Side-chain edits in an antibody Fv against Deinococcus ThiS

Let's begin with a tyrosine, the only one in our target. It sits on a strand, just after two aspartates and a valine, in a site that also takes in a valine-rich surface and a glycine-rich tail. The target is the thiamine biosynthesis protein ThiS from Deinococcus, and our binder is an antibody Fv.

Here is the target: MTRPATLTVNGEARPLTPGLTLHALLRDLNVDPARVAVGVNDDVYPGAHAPHRTLEAGDVIEIVRVIGGG

And here is the starting design: VH: EVQLVQSGAEVKKPGASVKVSCKASGYTFTNYGMHWVRQAPGQGLEWIGGILPINGRTKYRQKFQGRVTMTADTSTSTVYMELSSLRSEDTAVYYCARGKHYNPTILLILGLEVWGQGTLVTVSS VL: DVQVTQSPSSLSASVGDRVTITCRSSQSLLFVFDFYMLSWYLHKPGKAPQLLIYEASKRASGVPDRFSGSGSGTDFTLTISSLQPEDFATYYCMQSFFSLATFGQGTKVEIK

In silico complex, binder last:
Amino acid sequence: MTRPATLTVNGEARPLTPGLTLHALLRDLNVDPARVAVGVNDDVYPGAHAPHRTLEAGDVIEIVRVIGGG
Amino acid sequence: EVQLVQSGAEVKKPGASVKVSCKASGYTFTNYGMHWVRQAPGQGLEWIGGILPINGRTKYRQKFQGRVTMTADTSTSTVYMELSSLRSEDTAVYYCARGKHYNPTILLILGLEVWGQGTLVTVSS
Amino acid sequence: DVQVTQSPSSLSASVGDRVTITCRSSQSLLFVFDFYMLSWYLHKPGKAPQLLIYEASKRASGVPDRFSGSGSGTDFTLTISSLQPEDFATYYCMQSFFSLATFGQGTKVEIK
Repeated sequence: MTRPATLTVNGEARPLTPGLTLHALLRDLNVDPARVAVGVNDDVYPGAHAPHRTLEAGDVIEIVRVIGGG
Repeated sequence: EVQLVQSGAEVKKPGASVKVSCKASGYTFTNYGMHWVRQAPGQGLEWIGGILPINGRTKYRQKFQGRVTMTADTSTSTVYMELSSLRSEDTAVYYCARGKHYNPTILLILGLEVWGQGTLVTVSS
Repeated sequence: DVQVTQSPSSLSASVGDRVTITCRSSQSLLFVFDFYMLSWYLHKPGKAPQLLIYEASKRASGVPDRFSGSGSGTDFTLTISSLQPEDFATYYCMQSFFSLATFGQGTKVEIK
């Protein structure tokens, strides 16, 4: 009697595959880590310095493209 | 005109709590992060933490974790900082400061652009 | 946490002098591309701090052009090309990598 685990990416709910990592999520979304800021709940990282962690049900992920100055 | 107006000076005893308000005007409140910075007598500036009013997400300096709570009231465009278990070393001027706009859903700090006037909190027995 | 250290802690200068202040971080502040998470502030007693420089080298609105920021990686410099009477103040760098902000200890610029 278990509801499907989900996480939120840019305001949209998505199914959570057990064992999904933040890096795998970025890869699945075809996101260049070098061009984004990534929020994981209350924490913000450059995409290239995103922590190696497994995502959990209810995680809120914000992926924001960083537009360079030049 | 963009303004941040803070509540007035407070005198507290050790062990009490203080709640400082910061009312924003002249801009879209939910588009910007809000931060708190303090300066104790004879000391430099110290960042305490920040809040995203649009979603209520907060980030605190570890030394304040467990003692500080920041909240935002979008209906009044006001941010609050509450600091508990006060000690004499918490005596300081507390400033709110609005970050530069980038994206309202992440707390990305590009610079603290607009500042409140400061609130003196004195902790004495 | 990323730490920043300013040098010098204080200096004495005359109006018209060129002043340089350095800020060194414990790690690179390059976020993406040439996007550095370092800013500079001016602070006078009894007044709120004022943003001078953001992203290491960009001048904030209304800041006179005698103020410039430079540097990359771990080493950053604030330069005041010709010190004016209103520039006697304490200056702070601030790193903000990983959404945590840390101020340097400050550099007091005093009248010689």

Every structure and binding effect I describe is computed rather than measured, so any of them may be mistaken. Numbering runs sequentially along each chain. Binder residues carry the label VH or VL, and the others belong to the target. Each mutant is made from the best design so far, which I call the template.

1. The prediction for VH Lys59Tyr places it far below the template. This CDR-H2 lysine forms a salt bridge with the target's Asp43. The mutant cannot be placed reliably on the target, but tyrosine has no positive charge, so losing that pairing is the likely cost.

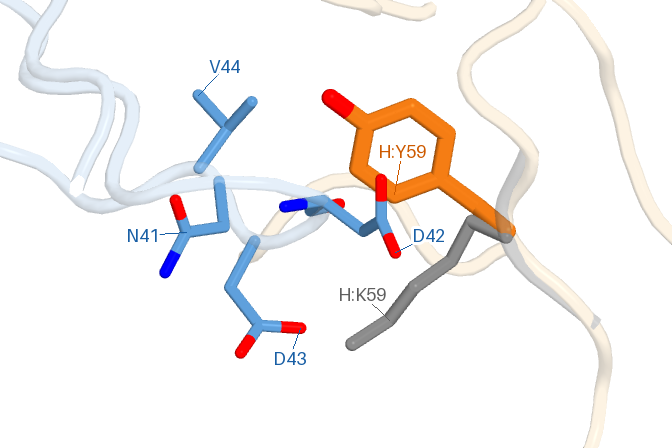
VH Lys59Tyr is laid onto the template's pose, with the old side chain gray, the new one orange, and target Asn41, Asp42, Asp43 and Val44 blue. Dashes in these pictures mark polar contacts in a single prediction; the description keeps to bonds found in a majority of the models.

2. So here's the deal with VL Phe31Ser: it is predicted to bind far worse. In CDR-L1, the phenylalanine rests against the target's Ala37, Tyr45 and Pro46. We have no trustworthy structure for the mutant, but a small, polar serine presumably leaves that nonpolar patch uncovered.

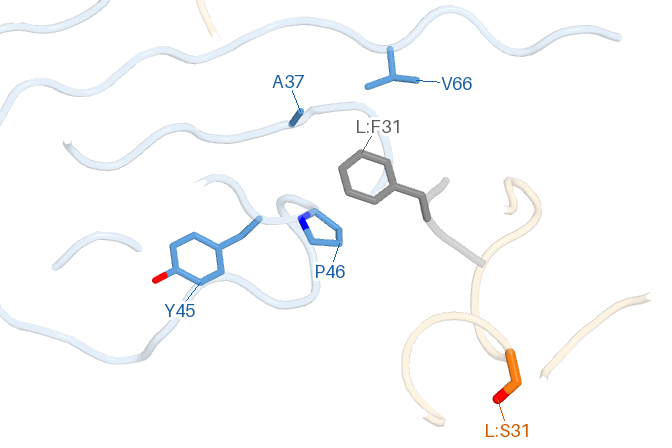
VL Phe31Ser is laid onto the template's pose beside target Ala37, Tyr45, Pro46 and Val66.

3. Introducing VH Leu108Met is expected to leave binding about the same. The CDR-H3 leucine has no lasting contact with the target, and methionine only grazes Ala37, while VL Phe98 loses touch with His49. Neither side chain seems to offer much here, so we keep the template.

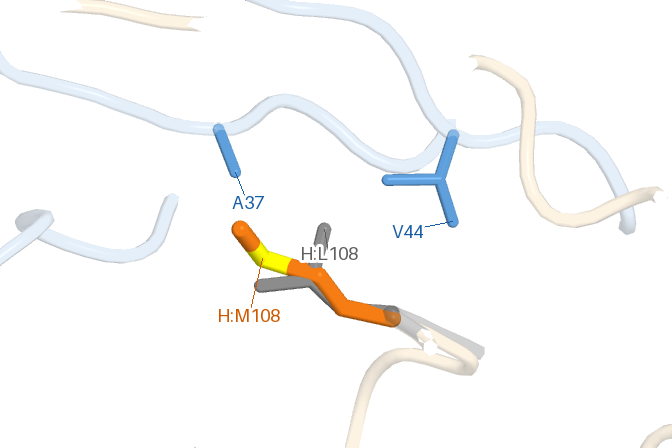
VH Leu108Met is shown with target Ala37 and Val44.

4. After VL Val32Trp, the binder is predicted to hold on more loosely than the template does. This CDR-L1 valine lies against the target's Arg35 and Val66. The mutant's placement is uncertain, so I can only suggest that tryptophan is too bulky for the space.

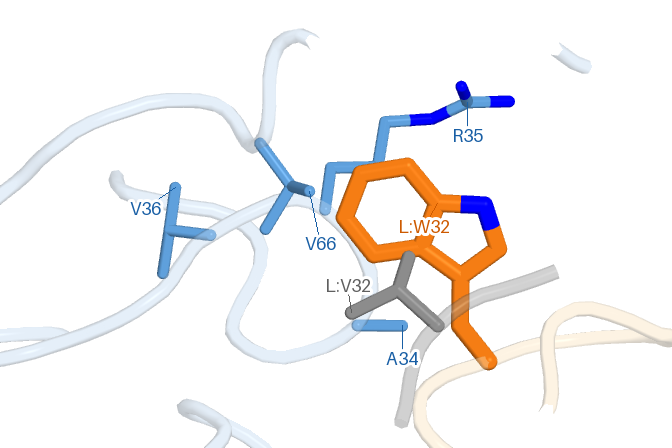
VL Val32Trp appears with target Ala34, Arg35, Val36 and Val66.

5. In computed binding, VL Phe33Met comes out level with the template. Phenylalanine at this CDR-L1 position leans on the target's Arg35, and methionine does likewise. Apparently that contact needs no aromatic ring. The edit is not carried forward.

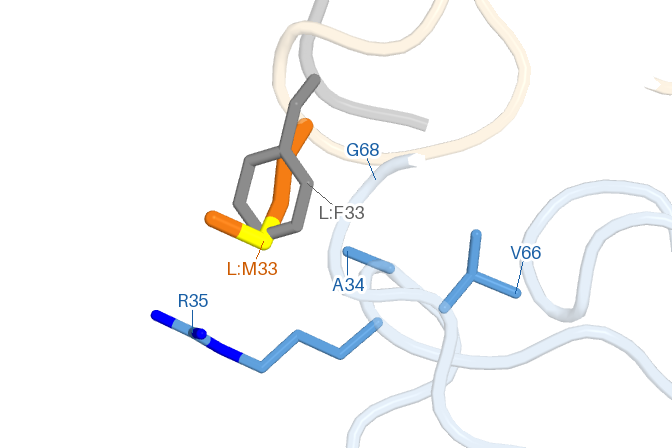
VL Phe33Met is drawn with target Ala34, Arg35, Val66 and Gly68.

6. Here's the story with VL Phe97Tyr: predicted binding is about the same. The CDR-L3 ring stays against the target's Pro46 and swaps its packing with His49 for a hydrogen bond, while VL Phe98 loses its His49 contact. That looks like an even trade, and the template stands.

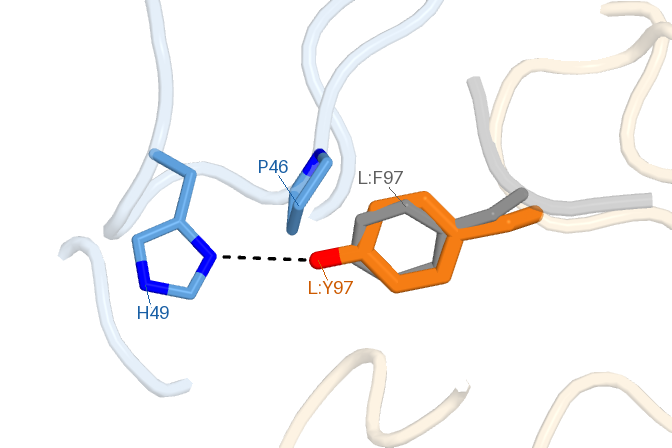
VL Phe97Tyr is shown beside target Pro46 and His49.

7. Introducing VH Arg57Leu is expected to lower binding. The CDR-H2 arginine lies along the target's Asn41 and Asp42 and forms a salt bridge with the latter. The mutant gives no dependable pose, but a neutral, greasy leucine is probably a poor partner for this polar loop.

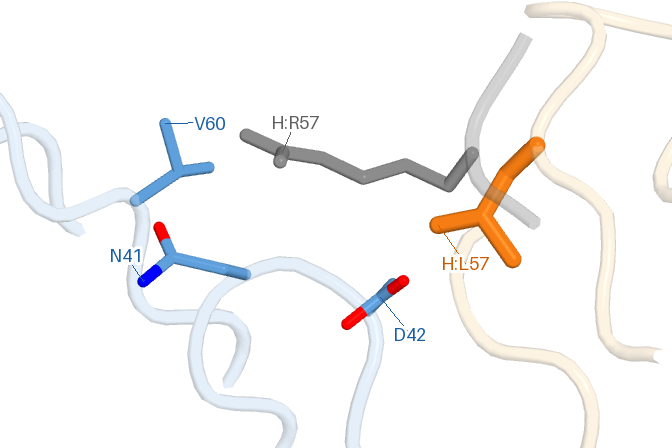
VH Arg57Leu appears with target Asn41, Asp42 and Val60.

8. After VL Phe33Pro, the binder is predicted to grip more tightly than the template does. Proline gives up the contact with the target's Arg35 and just brushes Ala34. Elsewhere, VH Thr105 gains a hydrogen bond to Glu62, and VL Phe98 comes away from His49. Since proline touches so little, it may help by restricting the shape of CDR-L1, which neither phenylalanine nor methionine does as strongly. This mutant becomes the template.

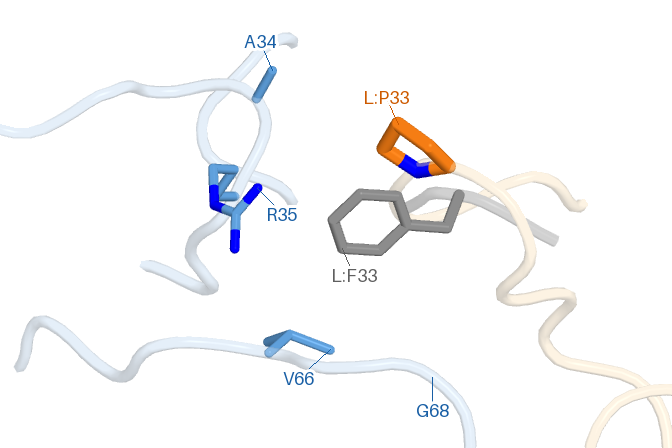
VL Phe33Pro is shown with target Ala34, Arg35, Val66 and Gly68.

9. The calculation puts VL Phe31Ile far below the template. Again we remove the ring that covers the target's Ala37, Tyr45 and Pro46, and again no reliable pose emerges. Isoleucine is hydrophobic, so taken with serine it suggests that this patch needs the reach or flat face of phenylalanine.

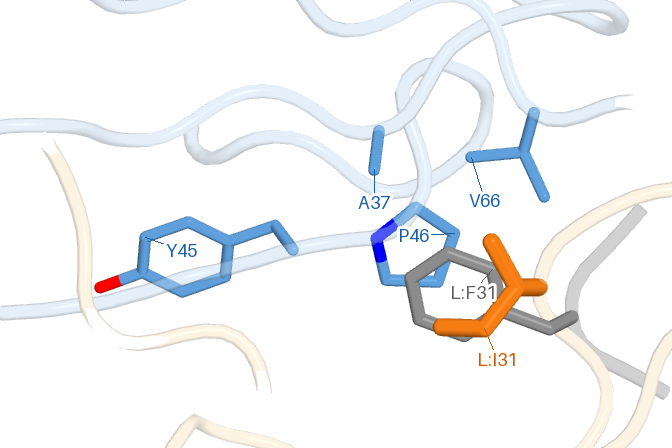
VL Phe31Ile is drawn with target Ala37, Tyr45, Pro46 and Val66.

10. So here's the deal with VL Phe35Trp: its predicted binding is worse. In the template, this CDR-L1 phenylalanine meets Val66, Ile67 and Gly68 in the target's tail. The new contacts are uncertain, though a larger ring may crowd that stretch.

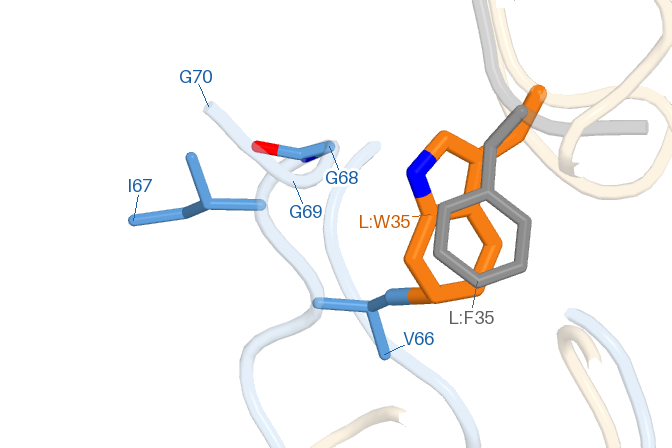
VL Phe35Trp appears beside the target's tail, Val66 through Gly70.

11. Introducing VL Phe35Leu is expected to raise binding. Leucine keeps the contact with the target's Gly68 and lets go of Val66 and Ile67. Meanwhile, VL Lys58 gains a hydrogen bond to the Gly69 backbone, and VH Arg57 reaches Val60. Given the tryptophan result, a smaller side chain may let the tail settle more comfortably. We carry this edit forward.

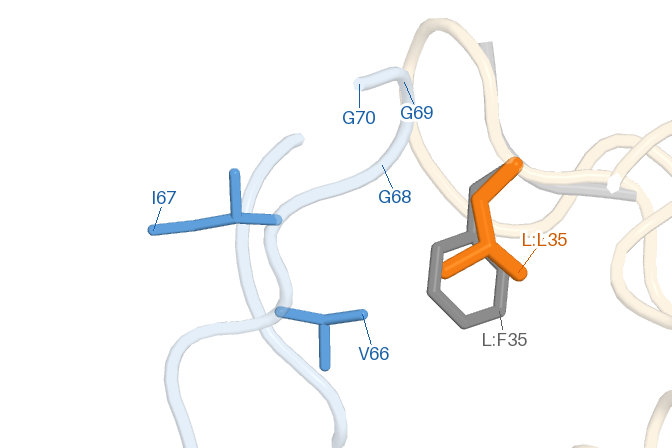
VL Phe35Leu is shown beside target Val66 through Gly70.

12. After VH Tyr102Asp, the modelled binder holds on about as tightly as the template. The CDR-H3 tyrosine touches the target's Val66 and hydrogen-bonds to the backbone of Arg65 and Ile67. Aspartate makes no persistent contact, and VL Phe97 loses His49 too. The contacts don't explain why those losses cost so little. We keep the tyrosine.

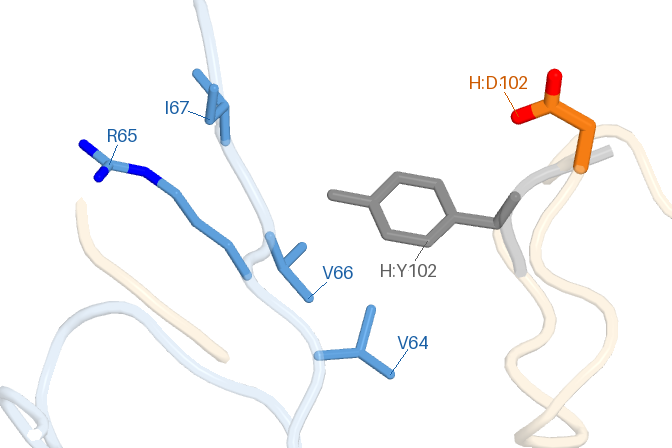
VH Tyr102Asp is drawn with target Val64, Arg65, Val66 and Ile67.

13. The prediction for VL Ser99Asn places it above the template. The CDR-L3 serine simply touches the target's Val44. Asparagine sits against both Asp43 and Val44 and hydrogen-bonds to the backbone of Asp42 and Val44. Its amide reaches farther and can both donate and accept, which probably suits this exposed backbone. The edit joins the template.

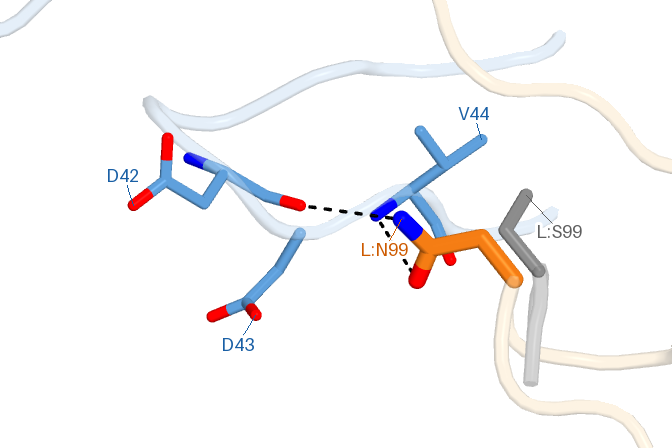
VL Ser99Asn appears with target Asp42, Asp43 and Val44.

14. Here's the story with VH Arg57Glu: it is predicted to bind worse. The salt bridge to the target's Asp42 disappears, and glutamate only skims Asn41 and Asp42. As with leucine, the missing positive charge is a plausible cause, and here like charges may also repel.

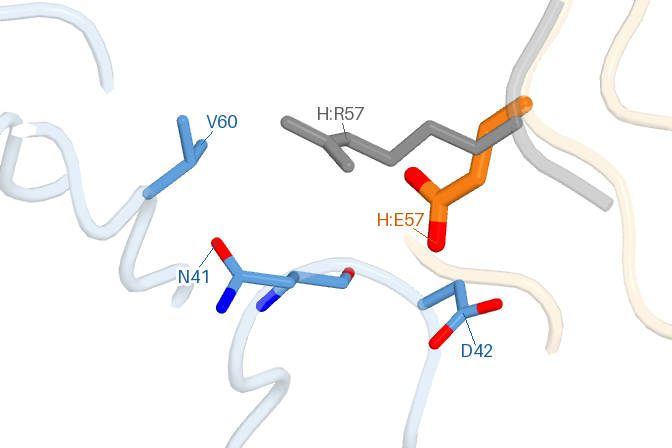
VH Arg57Glu is shown with target Asn41, Asp42 and Val60.

15. Introducing VH Arg57Tyr is expected to lower binding sharply. Tyrosine hardly reaches the target's Asn41 and Asp42 and cannot replace the salt bridge. VL Asp34 also loses its backbone hydrogen bond to Gly69. Perhaps the rigid ring shifts the wider interface, adding to the loss of positive charge that all three replacements share.

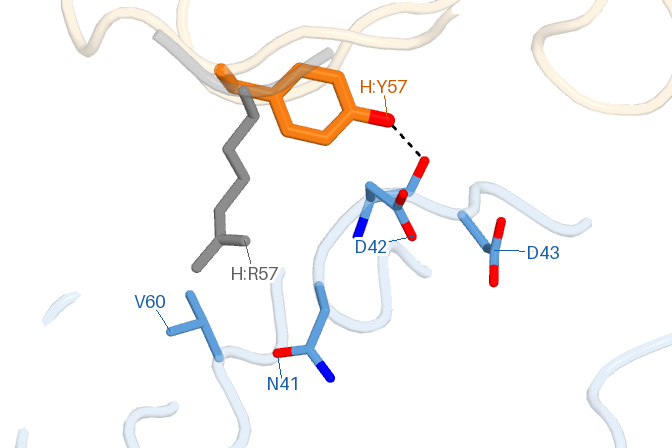
VH Arg57Tyr is drawn with target Asn41, Asp42, Asp43 and Val60.

16. After VL Asp34Glu, the predicted grip is about as tight as the template's. This CDR-L1 position stops packing against the target's Gly68 but keeps its hydrogen bond with Gly69, and VH Tyr102 picks up packing with Arg65. The Gly69 bond runs backbone to backbone, which may be why a longer side chain matters little. The aspartate stays.

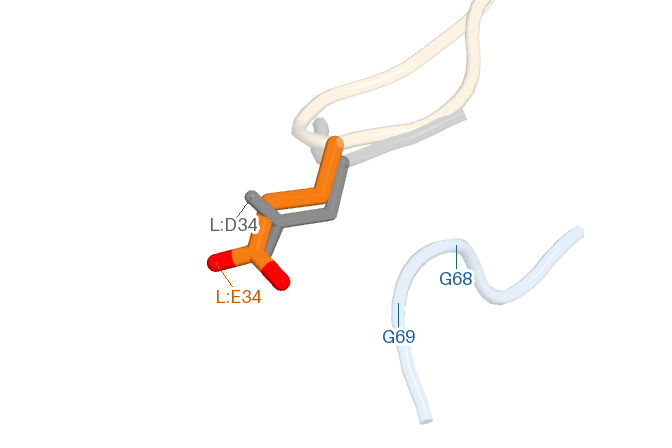
VL Asp34Glu appears beside target Gly68 and Gly69.

17. In computed binding, VH Leu107Val falls far below the template. Both leucine and valine at this CDR-H3 position merely graze the target's Val44, yet VH Tyr102 loses its contacts with Arg65, Val66 and Ile67. Remember that mutant 12 sheds those at little cost, so they don't account for the drop by themselves. The leucine may instead support the shape of the loop.

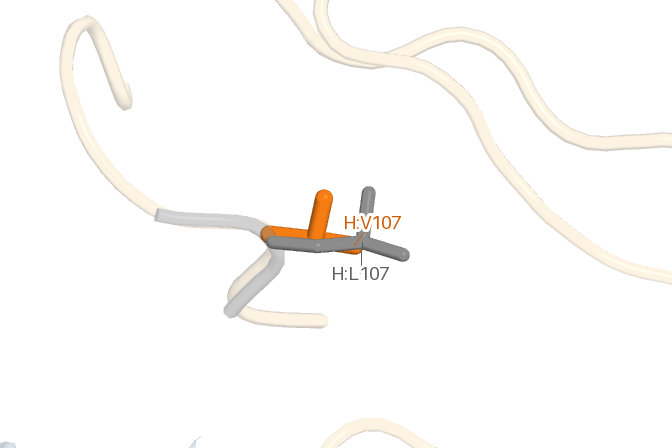
VH Leu107Val is shown with no target residue near enough to draw.

18. So here's the deal with VH Leu107Trp: it is predicted to bind far worse. Tryptophan, like leucine, scarcely meets the target's Val44. VH Ile106 gains contacts with Ala37 and Val38, and VH Leu108 with Val66, but VL Asp34 loses its backbone bond to Gly69. With both a smaller and a larger residue faring badly, I infer that the loop depends on leucine's particular shape. The template is unchanged.

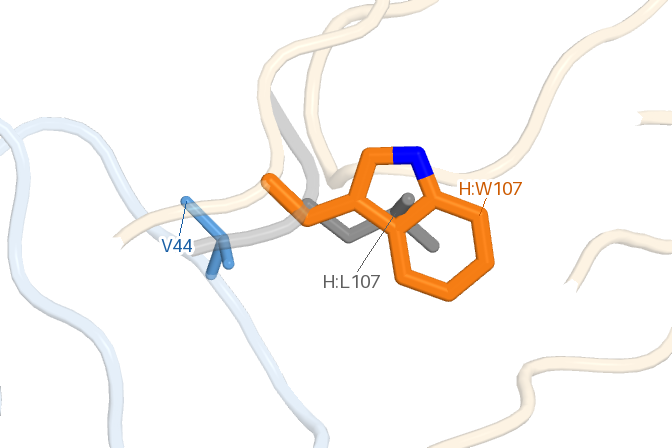
VH Leu107Trp is drawn with target Val44.

The best design overall is mutant 13, which carries VL Phe33Pro, VL Phe35Leu and VL Ser99Asn. It is predicted to bind far better than the starting design, and its interface is modelled with confidence.

Here is its sequence: VH: EVQLVQSGAEVKKPGASVKVSCKASGYTFTNYGMHWVRQAPGQGLEWIGGILPINGRTKYRQKFQGRVTMTADTSTSTVYMELSSLRSEDTAVYYCARGKHYNPTILLILGLEVWGQGTLVTVSS VL: DVQVTQSPSSLSASVGDRVTITCRSSQSLLFVPDLYMLSWYLHKPGKAPQLLIYEASKRASGVPDRFSGSGSGTDFTLTISSLQPEDFATYYCMQSFFNLATFGQGTKVEIK

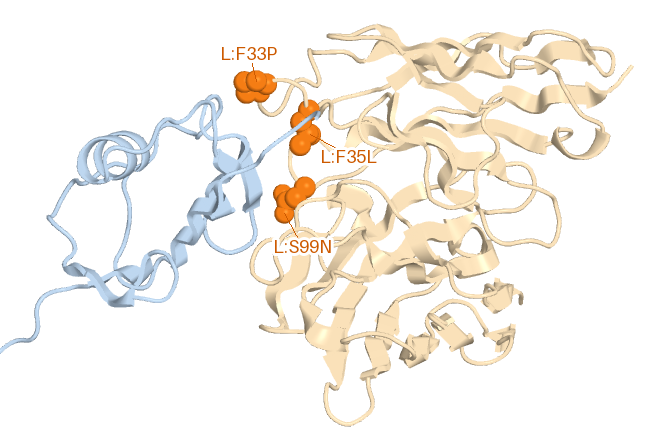
The whole final complex shows the target in pale blue, the binder in pale orange, and the side chains that differ from the start as orange spheres.

So what does this target want from a binder? At its acidic pair, the predictions favor positive charges, with VH Arg57 facing Asp42 and VH Lys59 facing Asp43, and an amide at VL Asn99 to bond with the nearby backbone. Around the target's Tyr45 and Pro46, they favor the ring of VL Phe31, accompanied by VL Phe97 and VL Phe98. VH Ile106 covers the target's Val44 and Val64, and VH Thr105 bonds to Glu62, though no mutant tests either.

Toward the tail, the predictions favor a CDR-L1 with modest side chains: VL Val32, VL Pro33 and VL Leu35, with the backbone of VL Asp34 meeting the target's Gly69. They argue against tryptophan at VL 32 or VL 35, against removing either positive charge, and against giving up the ring at VL 31. And they favor leaving VH Leu107 in place, even though it hardly touches the target at all.